# Varying a minibinder against a putative aldolase

A tryptophan on a β-strand, flanked by a helix and several loops, was the most distinctive residue of this site. The target was a putative 4-hydroxy-4-methyl-2-oxoglutarate aldolase from Nocardiopsaceae, and its partner was a 94-residue minibinder. Every structure and binding outcome described here was computed, not measured.

Target sequence: MGTAALARSGARALGTHLFPVWAGASFAGTALPVRCVPGDNLAIHVAVAQAQRGGVLVVDVAGDPEYGYVDEILAVAARMRGAAGMILDGCVRDVNAIARTGLPVVSAGVCVREAGHDAGGAVGREILMGGDPAPTRVRRGDWVVADDDGVVCLPRGQATSIVAGALEGVSRDQEVLDALSAGGSTLDLLDLDPSRVTGWEGSTTANERQGRGPVSRVN

Starting binder: SNGLAKLKRMVYESYLRGSITKEEIYEMMRILRAFTAEEAKQFREFALVIKDLLYDALLKNKSDKARAAVLIVVDELIQTATEIIEDDERRRGN

In silico complex, binder last:
Amino acid sequence: MGTAALARSGARALGTHLFPVWAGASFAGTALPVRCVPGDNLAIHVAVAQAQRGGVLVVDVAGDPEYGYVDEILAVAARMRGAAGMILDGCVRDVNAIARTGLPVVSAGVCVREAGHDAGGAVGREILMGGDPAPTRVRRGDWVVADDDGVVCLPRGQATSIVAGALEGVSRDQEVLDALSAGGSTLDLLDLDPSRVTGWEGSTTANERQGRGPVSRVN
Amino acid sequence: SNGLAKLKRMVYESYLRGSITKEEIYEMMRILRAFTAEEAKQFREFALVIKDLLYDALLKNKSDKARAAVLIVVDELIQTATEIIEDDERRRGN
């Protein structure tokens, strides 16, 4: 059960521009939302000091992503608190050092510019993450999951139904994969309509059964 | 009670196996929602231990998606047990 299966069952994506800082970074944990003042990471320092084992900081940087909001020091501090990971709609710096900590981090990119640490922000209040047209609310205690396909949020009260649906979806996908190994077609197995695509060389019709083949000669 | 013992066994077996099914999720939730506050308190104490064990297992293999599913469900069982306890406290004027 990965983020793709969770998303199919109702988990909300937090943004297609967010990607793992280091290869294979993945996690599941409960959200601690963080809202930064643009260009300032004081709220991240406070959130890390309050982080609980298995928690995930989910950081909104108020639309100003091009600072290294998290660096080696914050990654080490978060790991020492037992954080499961971080999600930032902003940049990081010290990529190799962050990878060496083993802390999974998902970010909007990498930026050498240092953030300030003198302003304010909020820790624990809900934030909005993700893109247009529909940003996702992230509340304290929501489940967040990250892997190579992306980052998703499971709202409280929906987590069990989403997980149950994702598990069923994985089982159904395995049945299709097994049928493909036995020589099946995705068109048949998924009940797809190929006639909507120009160049489909068709299945049987009355004309095709009487002729040398379907409209397939059209390329 | 029979429900408490059954739910604890189901959760423990899911932890040991490292997996959970849709049918098990719905059965666990059905059993829990019938608990008294006392049963919910006892279950929550047990489930918090299992949650810690699941975190330890996931620290060793962060990409273990099957164990992540078990962890998410165990946490939701804990939240539901907490709601049962809190509802009872409100009825008793606590």
């Amino acid at each position: 059960m990965g983020t793709a299966a969770l998303a199919r069952s109702g988990a909300r994506a937090l943004g297609t521009h967010l990607f793992p800082v280091w290869a294979g970074a993945s996690f599941a944990g409960t959200a601690l939302p963080v809202r930064c003042v643009p260009g300032d990471n004081l709220a991240i320092h406070v959130a890390v000091a309050q982080a609980q084992r298995g928690g995930v900081l989910v950081v909104d940087v108020a639309g100003d992503p091009e600072y290294g909001y998290v660096d080696e020091i914050l990654a080490v501090a978060a790991r020492m608190r037992g954080a499961a990971g971080m999600i930032l709609d902003g940049c990081v710096r010290d990529v190799n050092a962050i990878a060496r900590t083993g802390l999974p981090v998902v970010s909007a990119g990498v930026c050498v510019r240092e953030a300030g640490h003198d302003a304010g922000g909020a820790v624990g209040r809900e934030i909005l993450m993700g893109g247009d047209p529909a940003p996702t609310r992230v509340r304290r205690g929501d489940w967040v999951v990250a892997d190579d396909d992306g980052v998703v949020c499971l709202p409280r009260g929906q987590a069990t139904s989403i997980v149950a649906g994702a598990l069923e979806g994985v089982s159904r996908d395995q049945e299709v994969l097994d049928a493909l190994s036995a020589g099946g077609s995705t068109l048949d197995l998924l009940d797809l309509d190929p006639s909507r695509v120009t160049g489909w060389e068709g299945s049987t019709t009355a004309n095709e059964r009487q002729g040398r083949g379907p409209v397939s000669r059209v390329n | 009670s029979n429900g408490l013992a059954k739910l604890k066994r189901m959760v423990y077996e899911s932890y040991l196996r490292g997996s959970i099914t849709k049918e098990e999720i719905y059965e666990m939730m059905r059993i829990l929602r019938a608990f008294t506050a006392e049963e919910a308190k006892q279950f929550r104490e047990f489930a918090l231990v299992i949650k810690d064990l699941l975190y330890d297992a996931l620290l060793k293999n962060k990409s273990d998606k099957a164990r992540a599913a078990v962890l998410i469900v165990v946490d939701e069982l804990i939240q539901t047990a907490t709601e049962i306890i809190e509802d009872d406290e409100r009825r008793r004027g606590n």

The binder's helix 4 set Leu71, Ile72 and Asp75 against that tryptophan, Trp143. Helix 2 lay along the target helix bearing Thr160, Ala164 and Glu168, while helix 3 met the target loop at Arg53 and Gly54. Each mutant was made from the best design so far, initially the starting binder.

## 1. L71V and E76I

With L71V and E76I in helix 4, the mutant was predicted to bind worse and was set aside. Val71 still touched target Trp143, and Ile76 still lay against target Ala159 and Thr160. The losses came elsewhere, as binder Lys22, Ile25 and Lys62 gave up packing contacts. Two β-branched side chains may have shifted how the binder sat, though neither could be blamed alone.

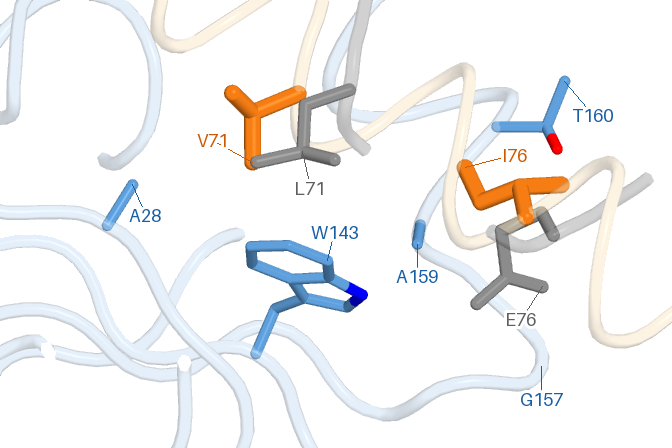
L71V and E76I near target Trp143, Ala159 and Thr160, with old side chains gray, new ones orange and target residues blue. The close-ups each come from a single predicted structure, whose polar contacts are dashed; the discussion ignores those that don't recur across predictions.

## 2. I25V and D75P

Combining I25V in helix 2 with D75P in helix 4 left the modelled interaction about the same, and neither was kept. The shorter Val25 only grazed the target helix, while Pro75 rested on target Trp143 without the aspartate's hydrogen bond. New contacts, including binder Leu58 against target Ala84, may have offset those losses.

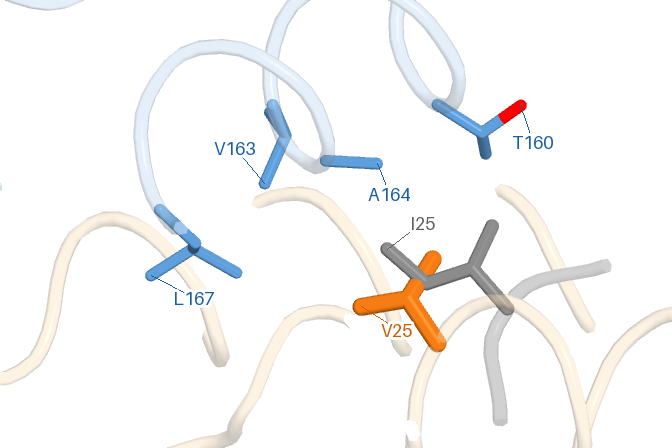
I25V beside target Thr160, Val163, Ala164 and Leu167.

## 3. K22W and E76L

The mutant carrying K22W and E76L was predicted to bind far worse. In helix 2, Lys22 had formed a salt bridge with target Glu168, and in helix 4, Glu76 had leaned on target Ala159 and Thr160. Replacing both charges with bulky hydrophobic groups may have spoiled the fit along that target helix, but the binder could not be placed reliably enough to tell.

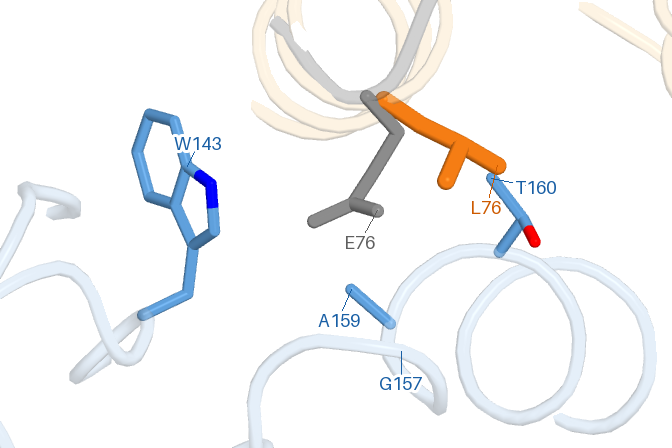
E76L laid onto the earlier design's pose, near target Trp143, Ala159 and Thr160.

## 4. L71F and I72A

Together, L71F and I72A made the modelled interaction much weaker. Both original helix 4 side chains had covered target Trp143, with Ile72 also reaching target Val163. Alanine would remove much of that greasy surface, and a rigid phenylalanine might crowd the indole. These remained guesses, since no trustworthy arrangement of the complex emerged.

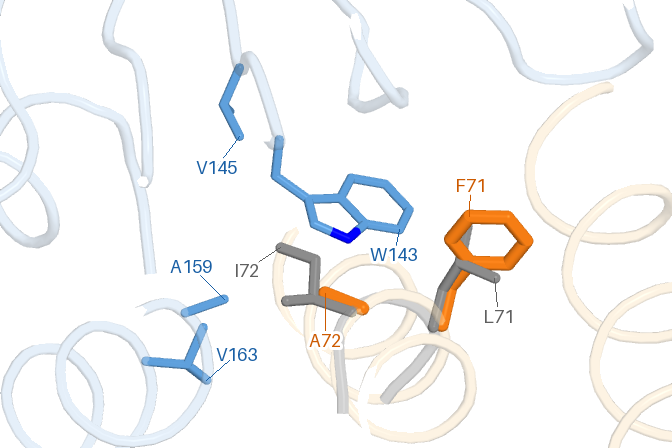
L71F and I72A superimposed on the earlier pose, with target Trp143, Val145, Ala159 and Val163.

## 5. I25R and S63Y

Predicted binding fell sharply with I25R and S63Y, and the binder's position became uncertain. Ile25 in helix 2 had fitted against target Thr160 and Ala164, whereas Ser63, in the loop before helix 4, had only brushed target Ser26. A long, charged arginine seemed ill suited to the first patch, although the tyrosine could also have contributed.

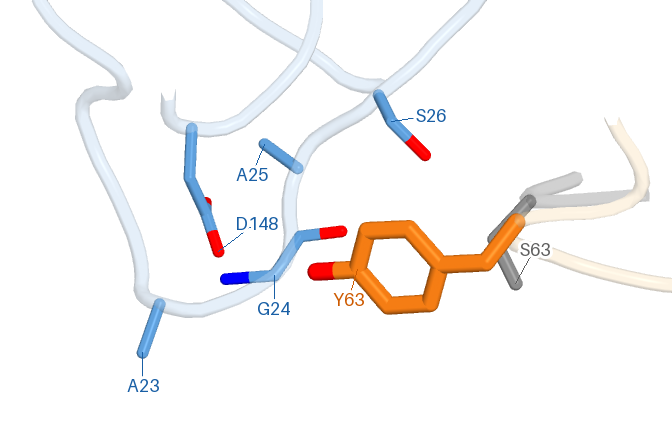
S63Y laid onto the earlier pose, near target Gly24, Ser26 and Asp148.

## 6. K62L

The loop substitution K62L made no appreciable difference to predicted binding, so the starting binder remained the best design so far. Leu62 preserved the lysine's contact with target Pro104 and added one with target Ala84. A little more hydrophobic contact at this edge apparently counted for little.

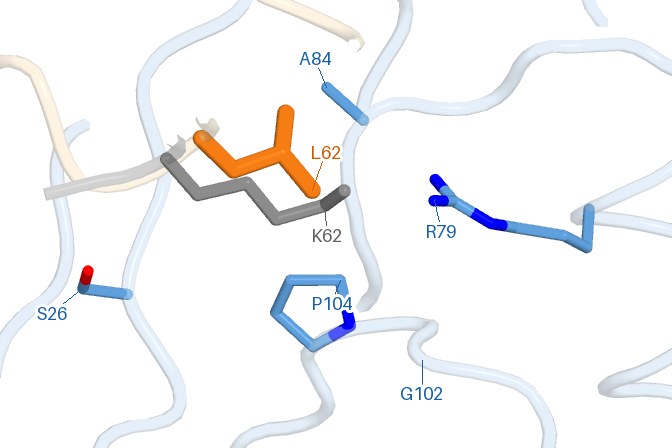
K62L among target Ser26, Ala84 and Pro104.

## 7. K62P

At the same position, K62P strengthened the modelled interaction and was carried forward. Pro62 gave up the packing against target Pro104 and only skimmed target Ser26 and Phe27, so its contacts did not explain the gain. Proline restricts the backbone as lysine and leucine cannot, and it may have steadied the loop between binder helices 3 and 4.

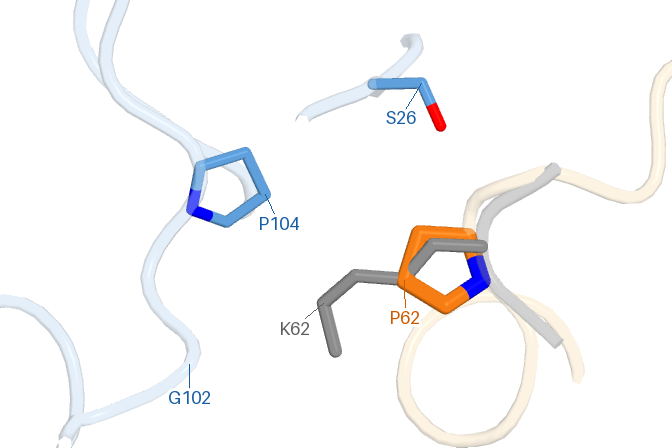
K62P with target Ser26, Gly102 and Pro104.

## 8. Y55I

With Y55I in helix 3, the design was predicted to bind worse, and the tyrosine stayed. Its ring had lain against target Gly54, but Ile55 met target Trp143 instead, in a differently docked complex. Because the whole binder moved, the loss was hard to assign to any one contact.

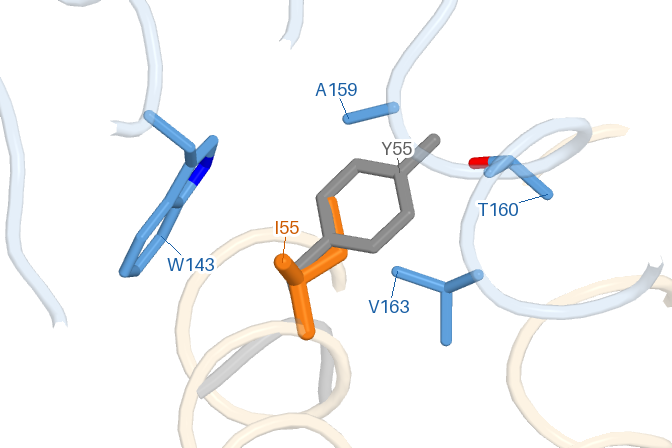
Y55I with the old binder laid onto the new pose, near target Trp143, Ala159, Thr160 and Val163.

## 9. A47L and Q79D

The modelled interaction was essentially unchanged by A47L and Q79D, and the pair was dropped. Position 47 in helix 3 made no lasting target contact as either residue. In helix 4, Asp79 turned the glutamine's packing against target Arg156 into a salt bridge. However, binder Glu76 lost its own bridge to that arginine, and binder Asp75 lost its hydrogen bond to target Trp143.

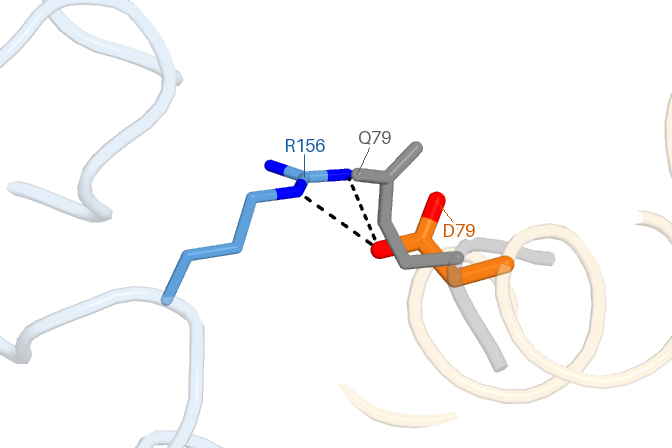
Q79D beside target Arg156.

## 10. Q79D

On its own, Q79D likewise left predicted binding level and was not retained. Binder Asp79 again paired with target Arg156, while binder Glu76 let go of it and hydrogen-bonded to the backbone of target Gly157. The two carboxylates seemed to compete for one arginine, so one salt bridge merely replaced another.

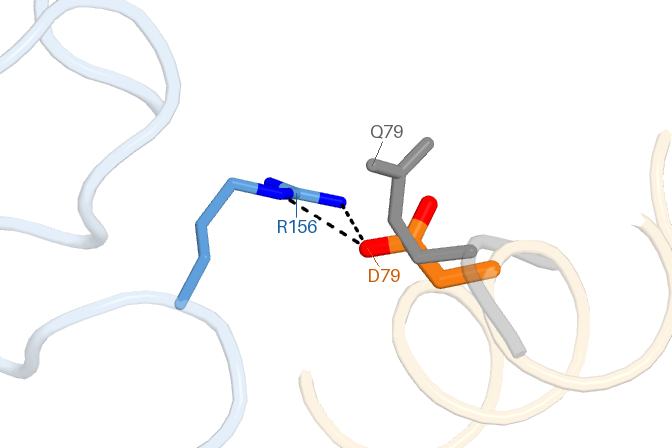
The single substitution Q79D with target Arg156.

## 11. D75V

The D75V mutant was predicted to bind better and became the best design so far. By this stage, Asp75 in helix 4 had both a hydrogen bond to target Trp143 and a salt bridge to target Arg156. Valine surrendered both but stayed against the indole, and binder Glu76 took over the hydrogen bond. A nonpolar group probably suited the ring better than a carboxylate, which is costly to strip of water. The earlier proline was also nonpolar, but it suits helices poorly and came with another substitution.

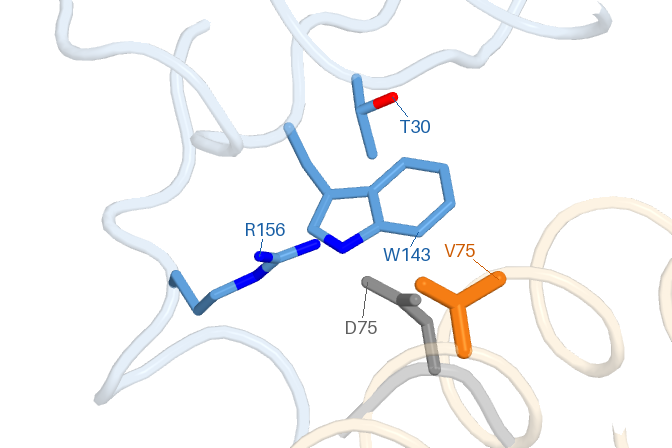
D75V near target Thr30, Trp143 and Arg156.

## 12. D52L and I72L

Introducing D52L and I72L greatly weakened the modelled interaction and left the docking in doubt. Asp52 in helix 3 had held target Arg53 through a salt bridge and a backbone hydrogen bond, and leucine could not supply that charge. Ile72 in helix 4 had nestled against target Trp143 and Val163, where leucine's different branching may have fitted poorly. The two effects could not be separated.

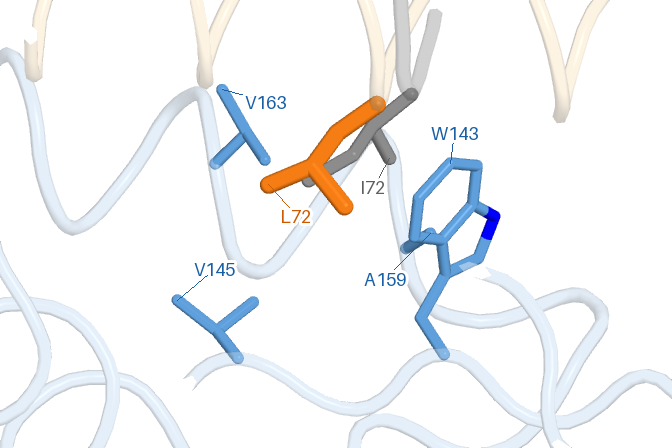
I72L with target Trp143, Val145, Ala159 and Val163.

## 13. A69R and L71W

A69R and L71W, both in helix 4, gave a mutant expected to bind far worse. Ala69 had sat just within reach of target Met1 and Val163, and Leu71 against target Trp143. Enlarging both plausibly overfilled this face of the helix, though there was no dependable model of the complex to confirm it.

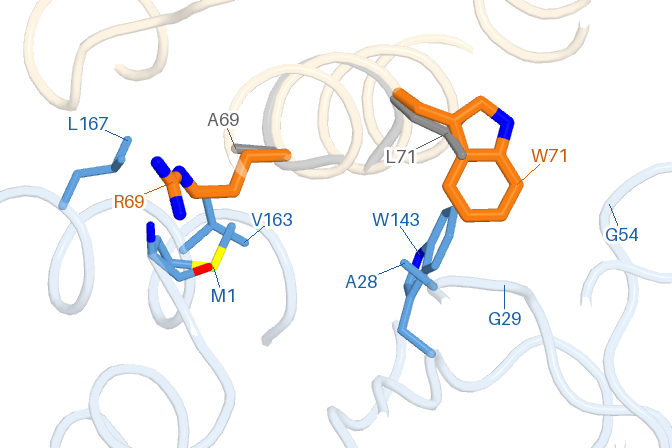
A69R and L71W laid onto the earlier pose, among target Met1, Gly54, Trp143 and Val163.

## 14. D56L and S63E

After D56L and S63E, the modelled interaction was much weaker. In helix 3, the salt bridge from Asp56 to target Arg53 gave way to a glancing leucine contact, while Glu63 in the binder's loop reached target Gly24. The lost charge pair was a likely cause, but neither substitution was tested alone.

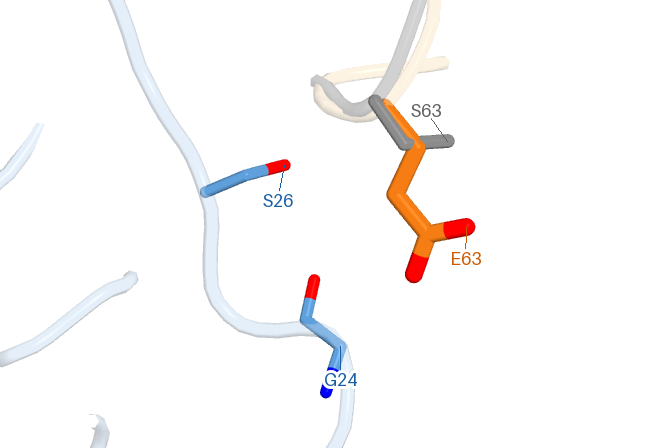
S63E next to target Gly24 and Ser26.

## 15. K22A and Y55I

Pairing K22A with Y55I improved predicted binding, and both were carried forward. Binder Ala22 stayed against target Ala164 and Glu168 without the lysine's salt bridge, and binder Tyr26 now hydrogen-bonded to that glutamate. Ile55 kept the tyrosine's contact with target Arg53, though not with Gly54. Binder Ile25 and Leu59 gained packing against target Val163 and Ala84, respectively.

Y55I alone had been unfavorable, so its effect appeared to depend on context. The smaller Ala22, or the Val75 acquired in between, may have let the helices settle differently.

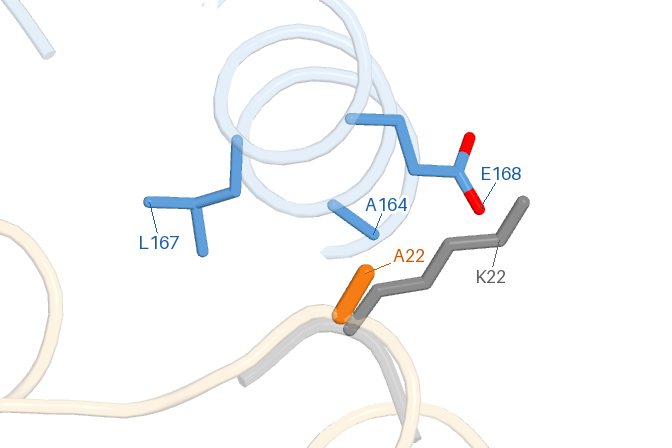
K22A beside target Ala164, Leu167 and Glu168.

## 16. K65M

The K65M mutant was predicted to bind about as well as its parent, and lysine was retained. Early in helix 4, Lys65 had touched target Met1 and Gly2 and formed a salt bridge with target Asp147. Methionine lay against target Phe27 instead, apparently an even trade of a charge pair for hydrophobic contact.

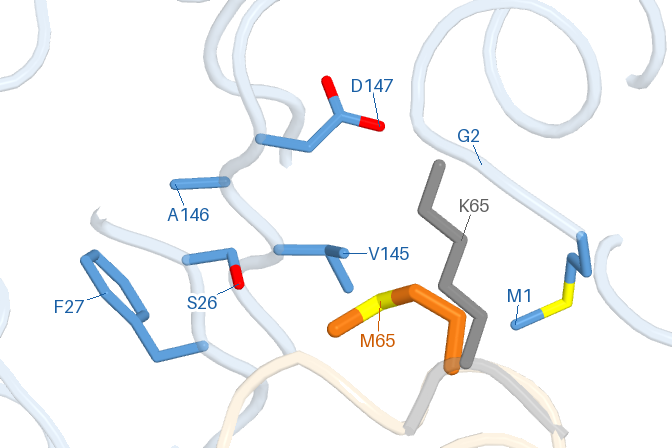
K65M among target Met1, Gly2, Phe27 and Asp147.

## 17. E76G and Q79D

With E76G and Q79D in helix 4, the modelled interaction grew stronger, and both were kept. Gly76 lost the glutamate's hydrogen bond to target Trp143 and nearly all its packing, while Asp79 formed a salt bridge with target Arg156. Binder Ala69 and Ile72 gained contacts with target Met1 and Ala159, respectively, although binder Ile25 left target Val163.

Since Q79D had been neutral in an earlier background, removing the neighboring carboxylate may have let its bridge pay off, or allowed the helix to sit closer. Glycine was never tried alone.

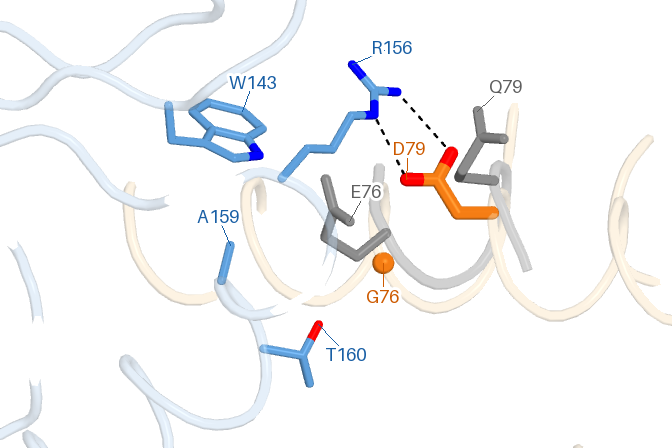
E76G and Q79D near target Trp143, Arg156, Ala159 and Thr160.

## 18. K65H

Predicted binding held steady with K65H, which was not adopted. Binder His65 still touched target Met1 and Asp147, exchanging the lysine's salt bridge for a hydrogen bond to the Met1 backbone. As with methionine, the charge pair seemed replaceable.

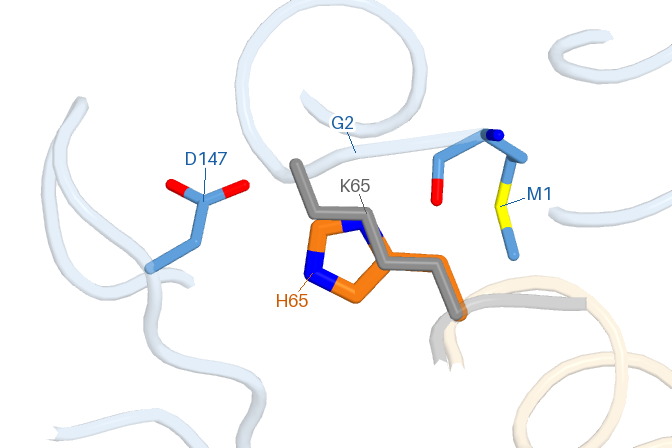
K65H with target Met1, Gly2 and Asp147.

## The best design and what the target wants

Mutant 17 was the best overall and was predicted to bind far better than the start, with a confidently modelled interface. It carried K22A, Y55I, K62P, D75V, E76G and Q79D.

Final binder: SNGLAKLKRMVYESYLRGSITAEEIYEMMRILRAFTAEEAKQFREFALVIKDLLIDALLKNPSDKARAAVLIVVVGLIDTATEIIEDDERRRGN

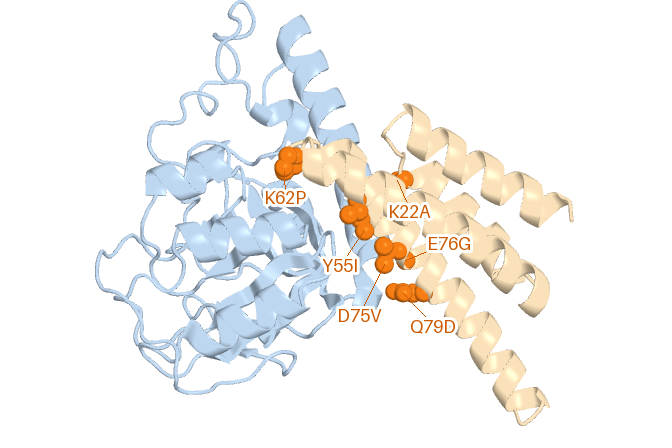
The whole final complex, with the target pale blue, the binder pale orange and side chains that differ from the start as orange spheres.

The predictions favored a medium-sized aliphatic cover for target Trp143, supplied by binder Leu71, Ile72 and Val75. On either side, they favored acids facing the target's arginines: binder Asp56 at Arg53, with Asp52 retained nearby, and binder Asp79 at Arg156, in combination with Gly76. Along the target helix, the preferred binder offered a small Ala22, a hydrophobic Ile25 and a hydrogen-bonding Tyr26. Ile55 and Leu59 packed against the target's loops, although Ile55 was favored only alongside other changes. Proline suited binder position 62, while position 65 accepted lysine, methionine or histidine.

The models argued against aromatic bulk at binder position 71, replacing Ile72, tryptophan at 22, arginine at 25 or 69, and removing the acids near target Arg53. Each of those warnings came from a double mutant, so none was established for a single substitution.